The target is a lectin, with the sequence: MSYSITARIYQTNPNAFFQVVEKTVWNYANGGNWTEANGQHILSMGGSGTSGTMRFSSSDTGESFLVALGVHNYKRWGDIVADLKNDQTGIIINPEYYKAGKRATQRERQLSQFTVKNSKGRPLTVNFTDADGKDLACDIIIG

The starting antibody Fv, numbered sequentially along each chain, is: VH: QITLKESGPTLVKPTQTLTLTCTFSGFSVSAFLVLASWIRQPPGKALEWLALINYADRKLNNPSLKSRLTVTKDTSKNQVVLTMTNMDPVDTATYYCARSLVGYPFDYWGQGTLVTVSS VL: DIQMTQSPSSLSTSVGDRVTITCRASQGIDSYLAWYQQKPGKAPKLLIYEASKLQSGVASRFSGSGSGTDFTFTISSLQPEDVATYFCQQYGSDTDTFGQGTKLEIK

Folding the sequences together gives this model.
Amino acid sequence: MSYSITARIYQTNPNAFFQVVEKTVWNYANGGNWTEANGQHILSMGGSGTSGTMRFSSSDTGESFLVALGVHNYKRWGDIVADLKNDQTGIIINPEYYKAGKRATQRERQLSQFTVKNSKGRPLTVNFTDADGKDLACDIIIG
Amino acid sequence: QITLKESGPTLVKPTQTLTLTCTFSGFSVSAFLVLASWIRQPPGKALEWLALINYADRKLNNPSLKSRLTVTKDTSKNQVVLTMTNMDPVDTATYYCARSLVGYPFDYWGQGTLVTVSS
Amino acid sequence: DIQMTQSPSSLSTSVGDRVTITCRASQGIDSYLAWYQQKPGKAPKLLIYEASKLQSGVASRFSGSGSGTDFTFTISSLQPEDVATYFCQQYGSDTDTFGQGTKLEIK
């Protein structure tokens, strides 16, 4: 049973420019991967229990954050980890959502919209515009 | 070569505390994604997962036994220790330690140690 | 807690026969199911992971299938050394749970 999450990135403040610098896939069934089409990032998942991350960085401000997206127990979930230190990468953070990992509780909140402010006051938002079913979509809004 | 070995007492009296040590060889018990688990099997019965400790020293206990179990890790000795309080004859079982990686089942098991709880 | 119900509880058959064992999860676990072999006095040995993937070094006569809640384990042609107890395990949640086992014997 396959799922996809199409993520669209909106940067609404001209004082910084963020780029995706890392993509990961973790804990998937029957395969999972990221693809890009028309400026959109698509996480394809072979089944529930799969997730992936995108790590964003702005070289001109030094800011870095991560967005996690997945399906668990047949329901979408998402998270934002702001103010990343140099050793906090998607490879390290993605598994923290599973098996006693420190972020498993946040995955279980399964929010369809949420905002995290980083240490500079920048709002980072994930909003699932298609939050149900197998063809999911979200906006990632970098303020 | 990856190996796991359980050590500790084979006979425990009711109400006593059981302490078992698992010694890991061939890999670090704190290596990225490694989970160390304790699993028991009463004679002729199903396996029951007890507890785990992960690569970052976080722990998870079986909810049905939560208050009785403590799991700790000593990376320098490459060991994981299970403590189980208030032992009862129904806790008589073979106790295994086992390894998995996050997202995978148990690929390496210790030989197991039979613990008998009787007066 | 995700309960794993295994069938049959015991099975007696002949060398060369096809063996089928089933496992049912009380709720969906996608493909996070493993099959183990356990011989008397020995630790379990992992045979199948991710419902259908053969562990390295395991004979090709062993196979698995299924997803969601219903899973099947097959030995295509039973060999004398396959006498053992077989059981499934789900690892799709934080707590691992095991089936009660199927004791396999040769007539």

Nothing was measured, and all structures and effects on binding are computed predictions.

## Variant 1

With VH Leu33 to Ile and VH Val102 to Trp, the variant scores far below the starting design, which remains the parent. Both original residues lie against target Trp26, and Leu33 also meets target Pro95. The bulky indole may crowd this hydrophobic patch, but the variant cannot be placed reliably.

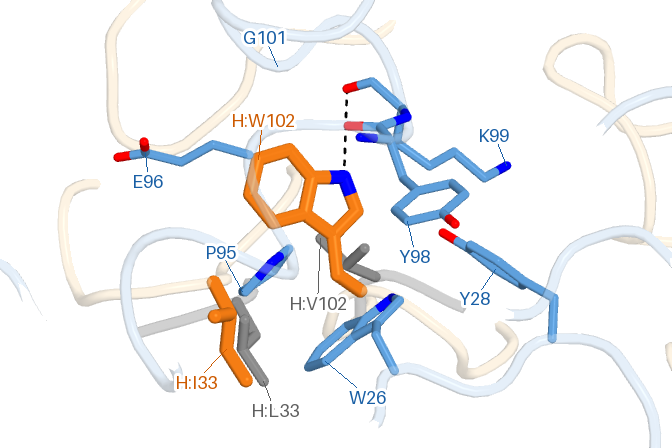
VH Val102 to Trp and Leu33 to Ile, with old side chains gray, new ones orange, and target residues, including Trp26 and Pro95, blue. Dashes in these pictures mark polar contacts in a single prediction; the discussion ignores those that don't recur across predictions.

## Variant 2

VL Ile29 to Val with VL Asp94 to Ser is predicted to bind better and becomes the parent. Ile29 only grazes target Tyr74, whereas the Val29 backbone hydrogen-bonds to target Asn73, perhaps because a smaller side chain lets the loop settle. VL position 94 stays peripheral. Elsewhere, VH Val102 gains contact with target Tyr98, while VL Ser93 loses its backbone bond to target Lys99.

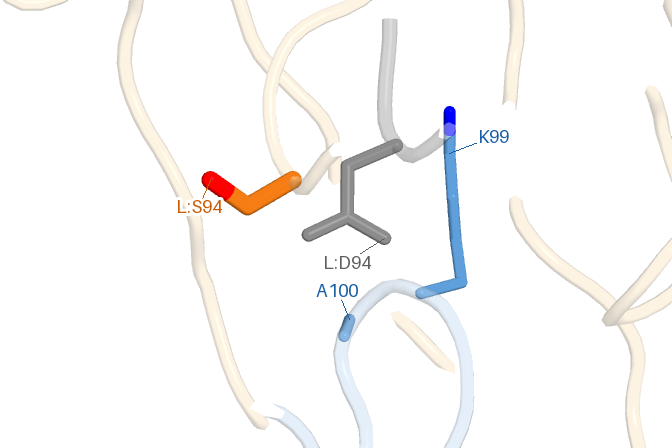
VL Asp94 to Ser beside target Lys99 and Ala100.

## Variant 3

Computed binding drops sharply with VH Val102 to Met and VL Asp30 to Gln. In the parent, Val102 rests against target Trp26 and Tyr98, and Asp30 hydrogen-bonds to target Ser48, His72 and Asn73. Longer side chains may fit these sites poorly, though their placement is uncertain.

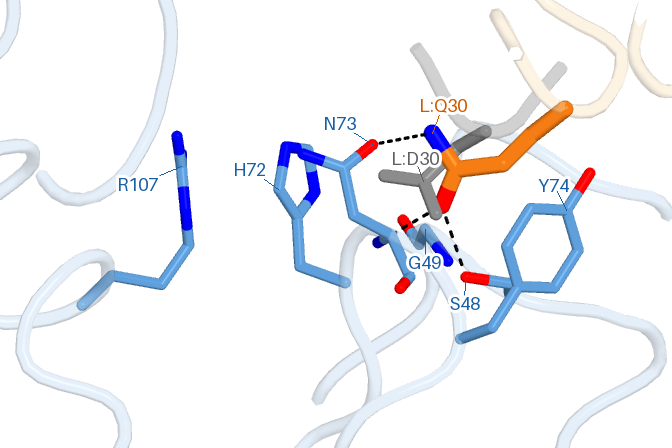
VL Asp30 to Gln among target Ser48, His72 and Asn73.

## Variant 4

VH Leu33 to Phe with VL Gly28 to Glu is much inferior by the score, and no dependable complex emerges. Phenylalanine may be too large for the leucine's place against target Trp26 and Pro95, or glutamate may disturb the glycine's backbone bond to target Asn73.

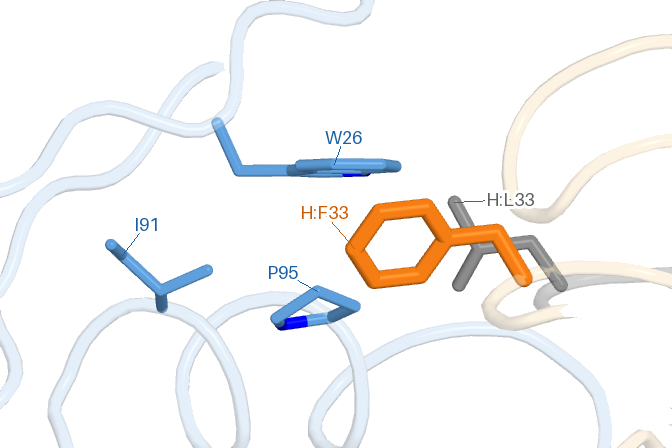
VH Leu33 to Phe near target Trp26, Ile91 and Pro95.

## Variant 5

Combining VH Leu33 to Arg and VH Leu52 to Arg gives a design that scores far below the parent. The leucines make nonpolar contacts, the first with target Trp26 and Pro95, the second with target Ala100. Long, charged side chains probably suit these surfaces poorly, although their contacts are unresolved.

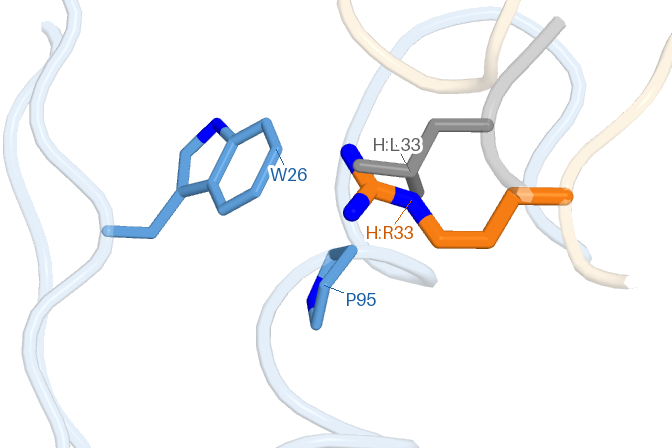
VH Leu33 to Arg beside target Trp26 and Pro95.

## Variant 6

VH Leu33 to Ile and VL Tyr32 to Thr leave computed binding about level, and the parent stays. Isoleucine keeps the leucine's contacts, suggesting that tryptophan was the main liability in variant 1. Threonine still meets target Tyr28 but loses target Tyr98 and Gly49. A new hydrogen bond from VL Glu50 to the target Ala29 backbone may partly compensate.

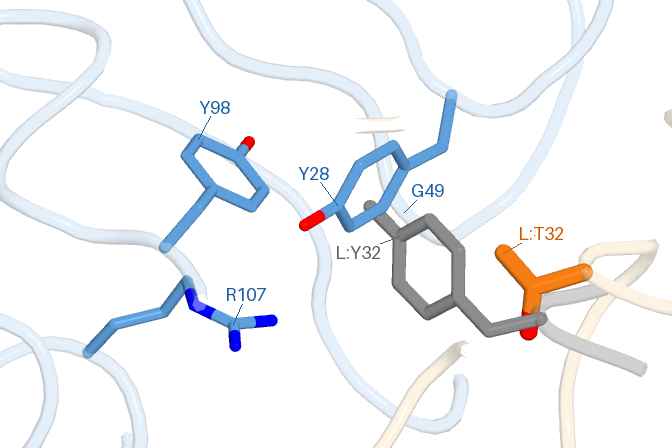
VL Tyr32 to Thr with target Tyr28, Gly49 and Tyr98.

## Variant 7

A variant carrying VH Phe32 to Trp and VL Asp30 to Thr is predicted to bind far worse. Tryptophan enlarges a ring that touches target Ile92, while threonine removes the carboxylate beside target Ser48 and His72. Without a trustworthy structure, either could be responsible.

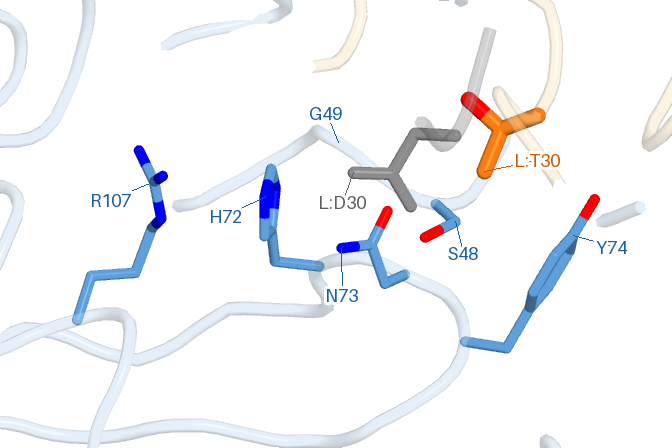
VL Asp30 to Thr near target Ser48, His72 and Asn73.

## Variant 8

Pairing VH Arg58 to Leu with VL Asp30 to Thr sends computed binding steeply down and leaves the new contacts uncertain. Leucine cannot reproduce the arginine's hydrogen bond to the target Ala100 backbone. The substitution shared with variant 7 also casts suspicion on losing VL Asp30, without isolating it.

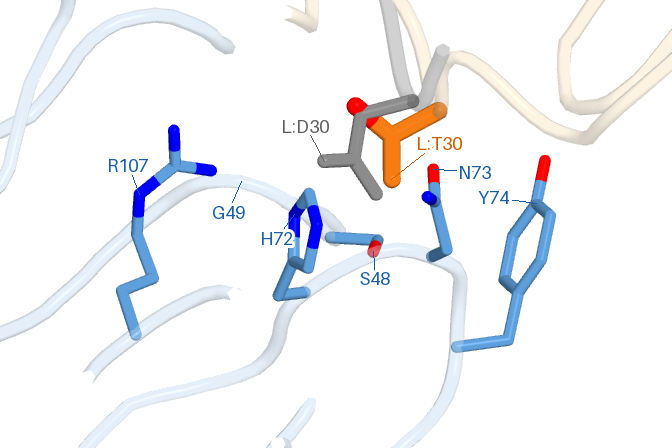
VL Asp30 to Thr, overlaid on the earlier design's pose, near target Ser48, His72 and Asn73.

## Variant 9

VH Arg58 to Ile with VL Gly92 to Trp scores far below the parent, yielding no convincing binding mode. Arg58 engages target Ala100 and Lys102, and Gly92 brushes target Arg107 and Glu108. A lost hydrogen bond and crowding by tryptophan are both plausible causes.

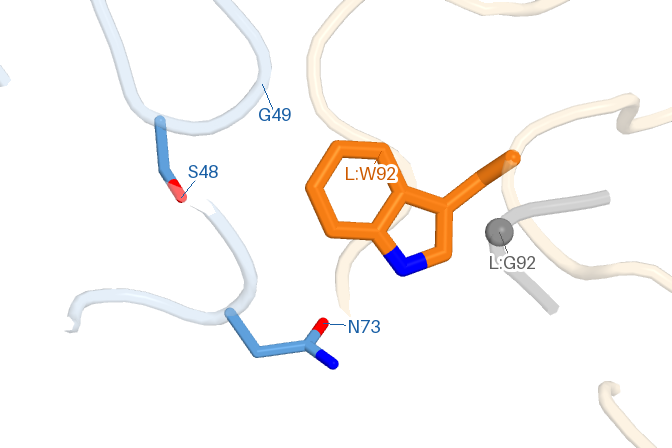
VL Gly92 to Trp with target Ser48, Gly49 and Asn73.

## Variant 10

After VL Asp30 to Lys and VL Ser93 to Thr, the design is greatly inferior by the score. Its geometry is unsettled, but Ser93 makes only glancing contact in the parent, so reversing the charge beside target Ser48 and His72 seems the likelier cause.

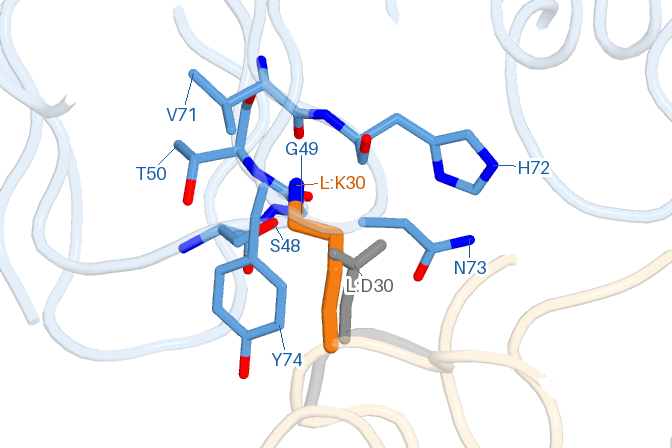
VL Asp30 to Lys, overlaid on the earlier design's pose, among target Ser48, His72 and Asn73.

## Variant 11

With VH Tyr104 to Lys and VL Gly92 to Asp, computed binding goes up greatly, and both substitutions are carried forward. Neither residue at VH 104 contacts the target consistently, and Asp92 only skims target His72 and Asn73, so their contacts do not explain so large a gain. The interface may instead readjust: VL Tyr32 now hydrogen-bonds to target Trp26 and VL Ser94 to the target Ala100 backbone, while VH Leu33 leaves target Trp26.

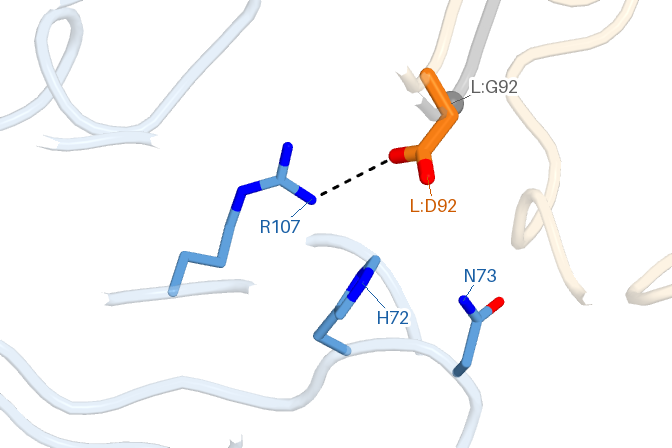
VL Gly92 to Asp near target His72, Asn73 and Arg107.

## Variant 12

VH Pro105 to Gly with VL Ser94 to Asp scores above the parent and replaces it. The restored aspartate trades the serine's bond to target Ala100 for a backbone bond to target Lys99, which VL Ser93 also regains. VH position 105 has no stable target contact before or after, so any contribution presumably comes through loop shape.

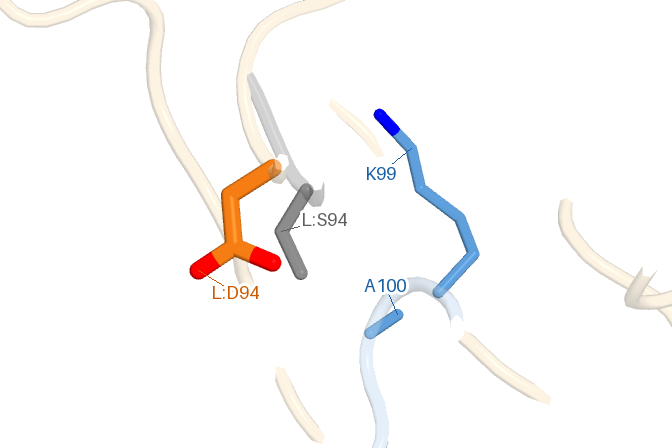
VL Ser94 to Asp beside target Lys99 and Ala100.

## Variant 13

The combination of VH Leu33 to Gly and VH Leu35 to Glu is predicted to bind worse. Glutamate turns a packing contact with target Lys99 into a salt bridge. However, glycine gives up target Pro95, and VL Ser93 and Asp94 lose their backbone bonds to that same lysine. These losses apparently outweigh the new charge pair.

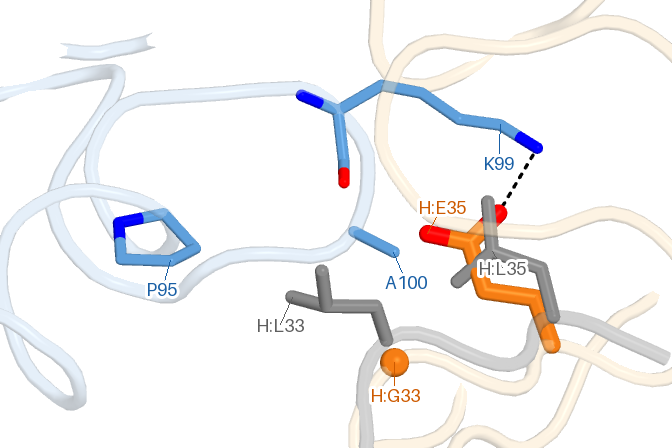
VH Leu35 to Glu and Leu33 to Gly with target Pro95, Lys99 and Ala100.

## Variant 14

Computed binding goes down with VH Arg58 to Asp and VL Tyr32 to Glu. The short aspartate loses the arginine's bond to target Ala100 and its contact with target Gly101 and Lys102. Glutamate retains target Tyr28 but lacks the tyrosine's other aromatic contacts and hydrogen bonds. Both losses may contribute.

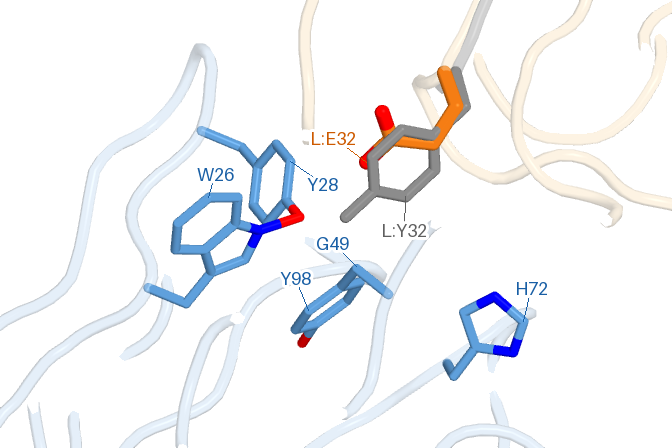
VL Tyr32 to Glu among target Trp26, Tyr28, His72 and Tyr98.

## Variant 15

VH Asn54 to Tyr together with VL Asp92 to Tyr is far inferior by the score. In the current parent, Asn54 hydrogen-bonds to the target Ala100 backbone, and Asp92 to target His72 and Asn73. Large rings may not fit these polar sites, though no reliable structure confirms this.

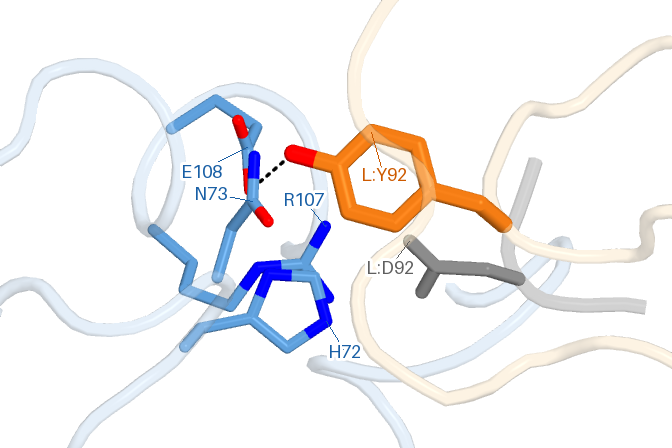
VL Asp92 to Tyr near target His72, Asn73, Arg107 and Glu108.

## Variant 16

With VH Phe32 to Ala and VL Gly28 to Ala, the variant scores about the same as the parent, which is kept. Removing the ring forfeits target Ile91 and Ile92, while VL Ala28 preserves the backbone bond to target Asn73 and adds packing there. The effects may cancel, or both may be small.

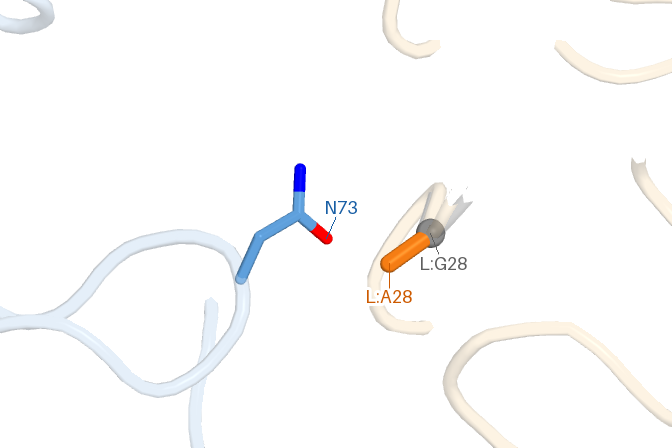
VL Gly28 to Ala beside target Asn73.

## What the predictions favor

Variant 12 is the best overall and is predicted to bind far better than the start. It carries VH Tyr104 to Lys, VH Pro105 to Gly, VL Ile29 to Val and VL Gly92 to Asp.

Its sequence is: VH: QITLKESGPTLVKPTQTLTLTCTFSGFSVSAFLVLASWIRQPPGKALEWLALINYADRKLNNPSLKSRLTVTKDTSKNQVVLTMTNMDPVDTATYYCARSLVGKGFDYWGQGTLVTVSS VL: DIQMTQSPSSLSTSVGDRVTITCRASQGVDSYLAWYQQKPGKAPKLLIYEASKLQSGVASRFSGSGSGTDFTFTISSLQPEDVATYFCQQYDSDTDTFGQGTKLEIK

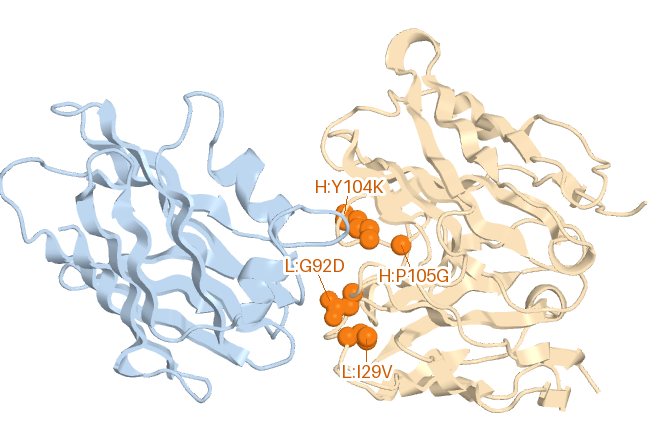
The final complex, with the target pale blue, the binder pale orange, and side chains differing from the start as orange spheres.

The predictions favor short, acidic side chains at VL 30 and 92, facing target His72 and Asn73, supported by backbone bonds from VL 28 and 29. Every variant replacing VL Asp30 scores far lower, although each carries another substitution. Along target Lys99 to Lys102, the preferred arrangement keeps hydrogen bonds from VH Asn54, VH Arg58 and the VL 93 and 94 backbone, alongside the untested VL Asp96 salt bridge.

Around target Trp26, Pro95 and Tyr98, modest aliphatic side chains appear to suit VH 33 and 102. The rings at VH 32 and VL 32 add contacts, but each is replaceable in at least one pairing. VH Lys104 and Gly105 accompany gains without steady target contact. The scores argue against crowding these sites with larger residues, placing charge on the hydrophobic patch, or accepting a new salt bridge at the expense of existing packing and backbone bonds.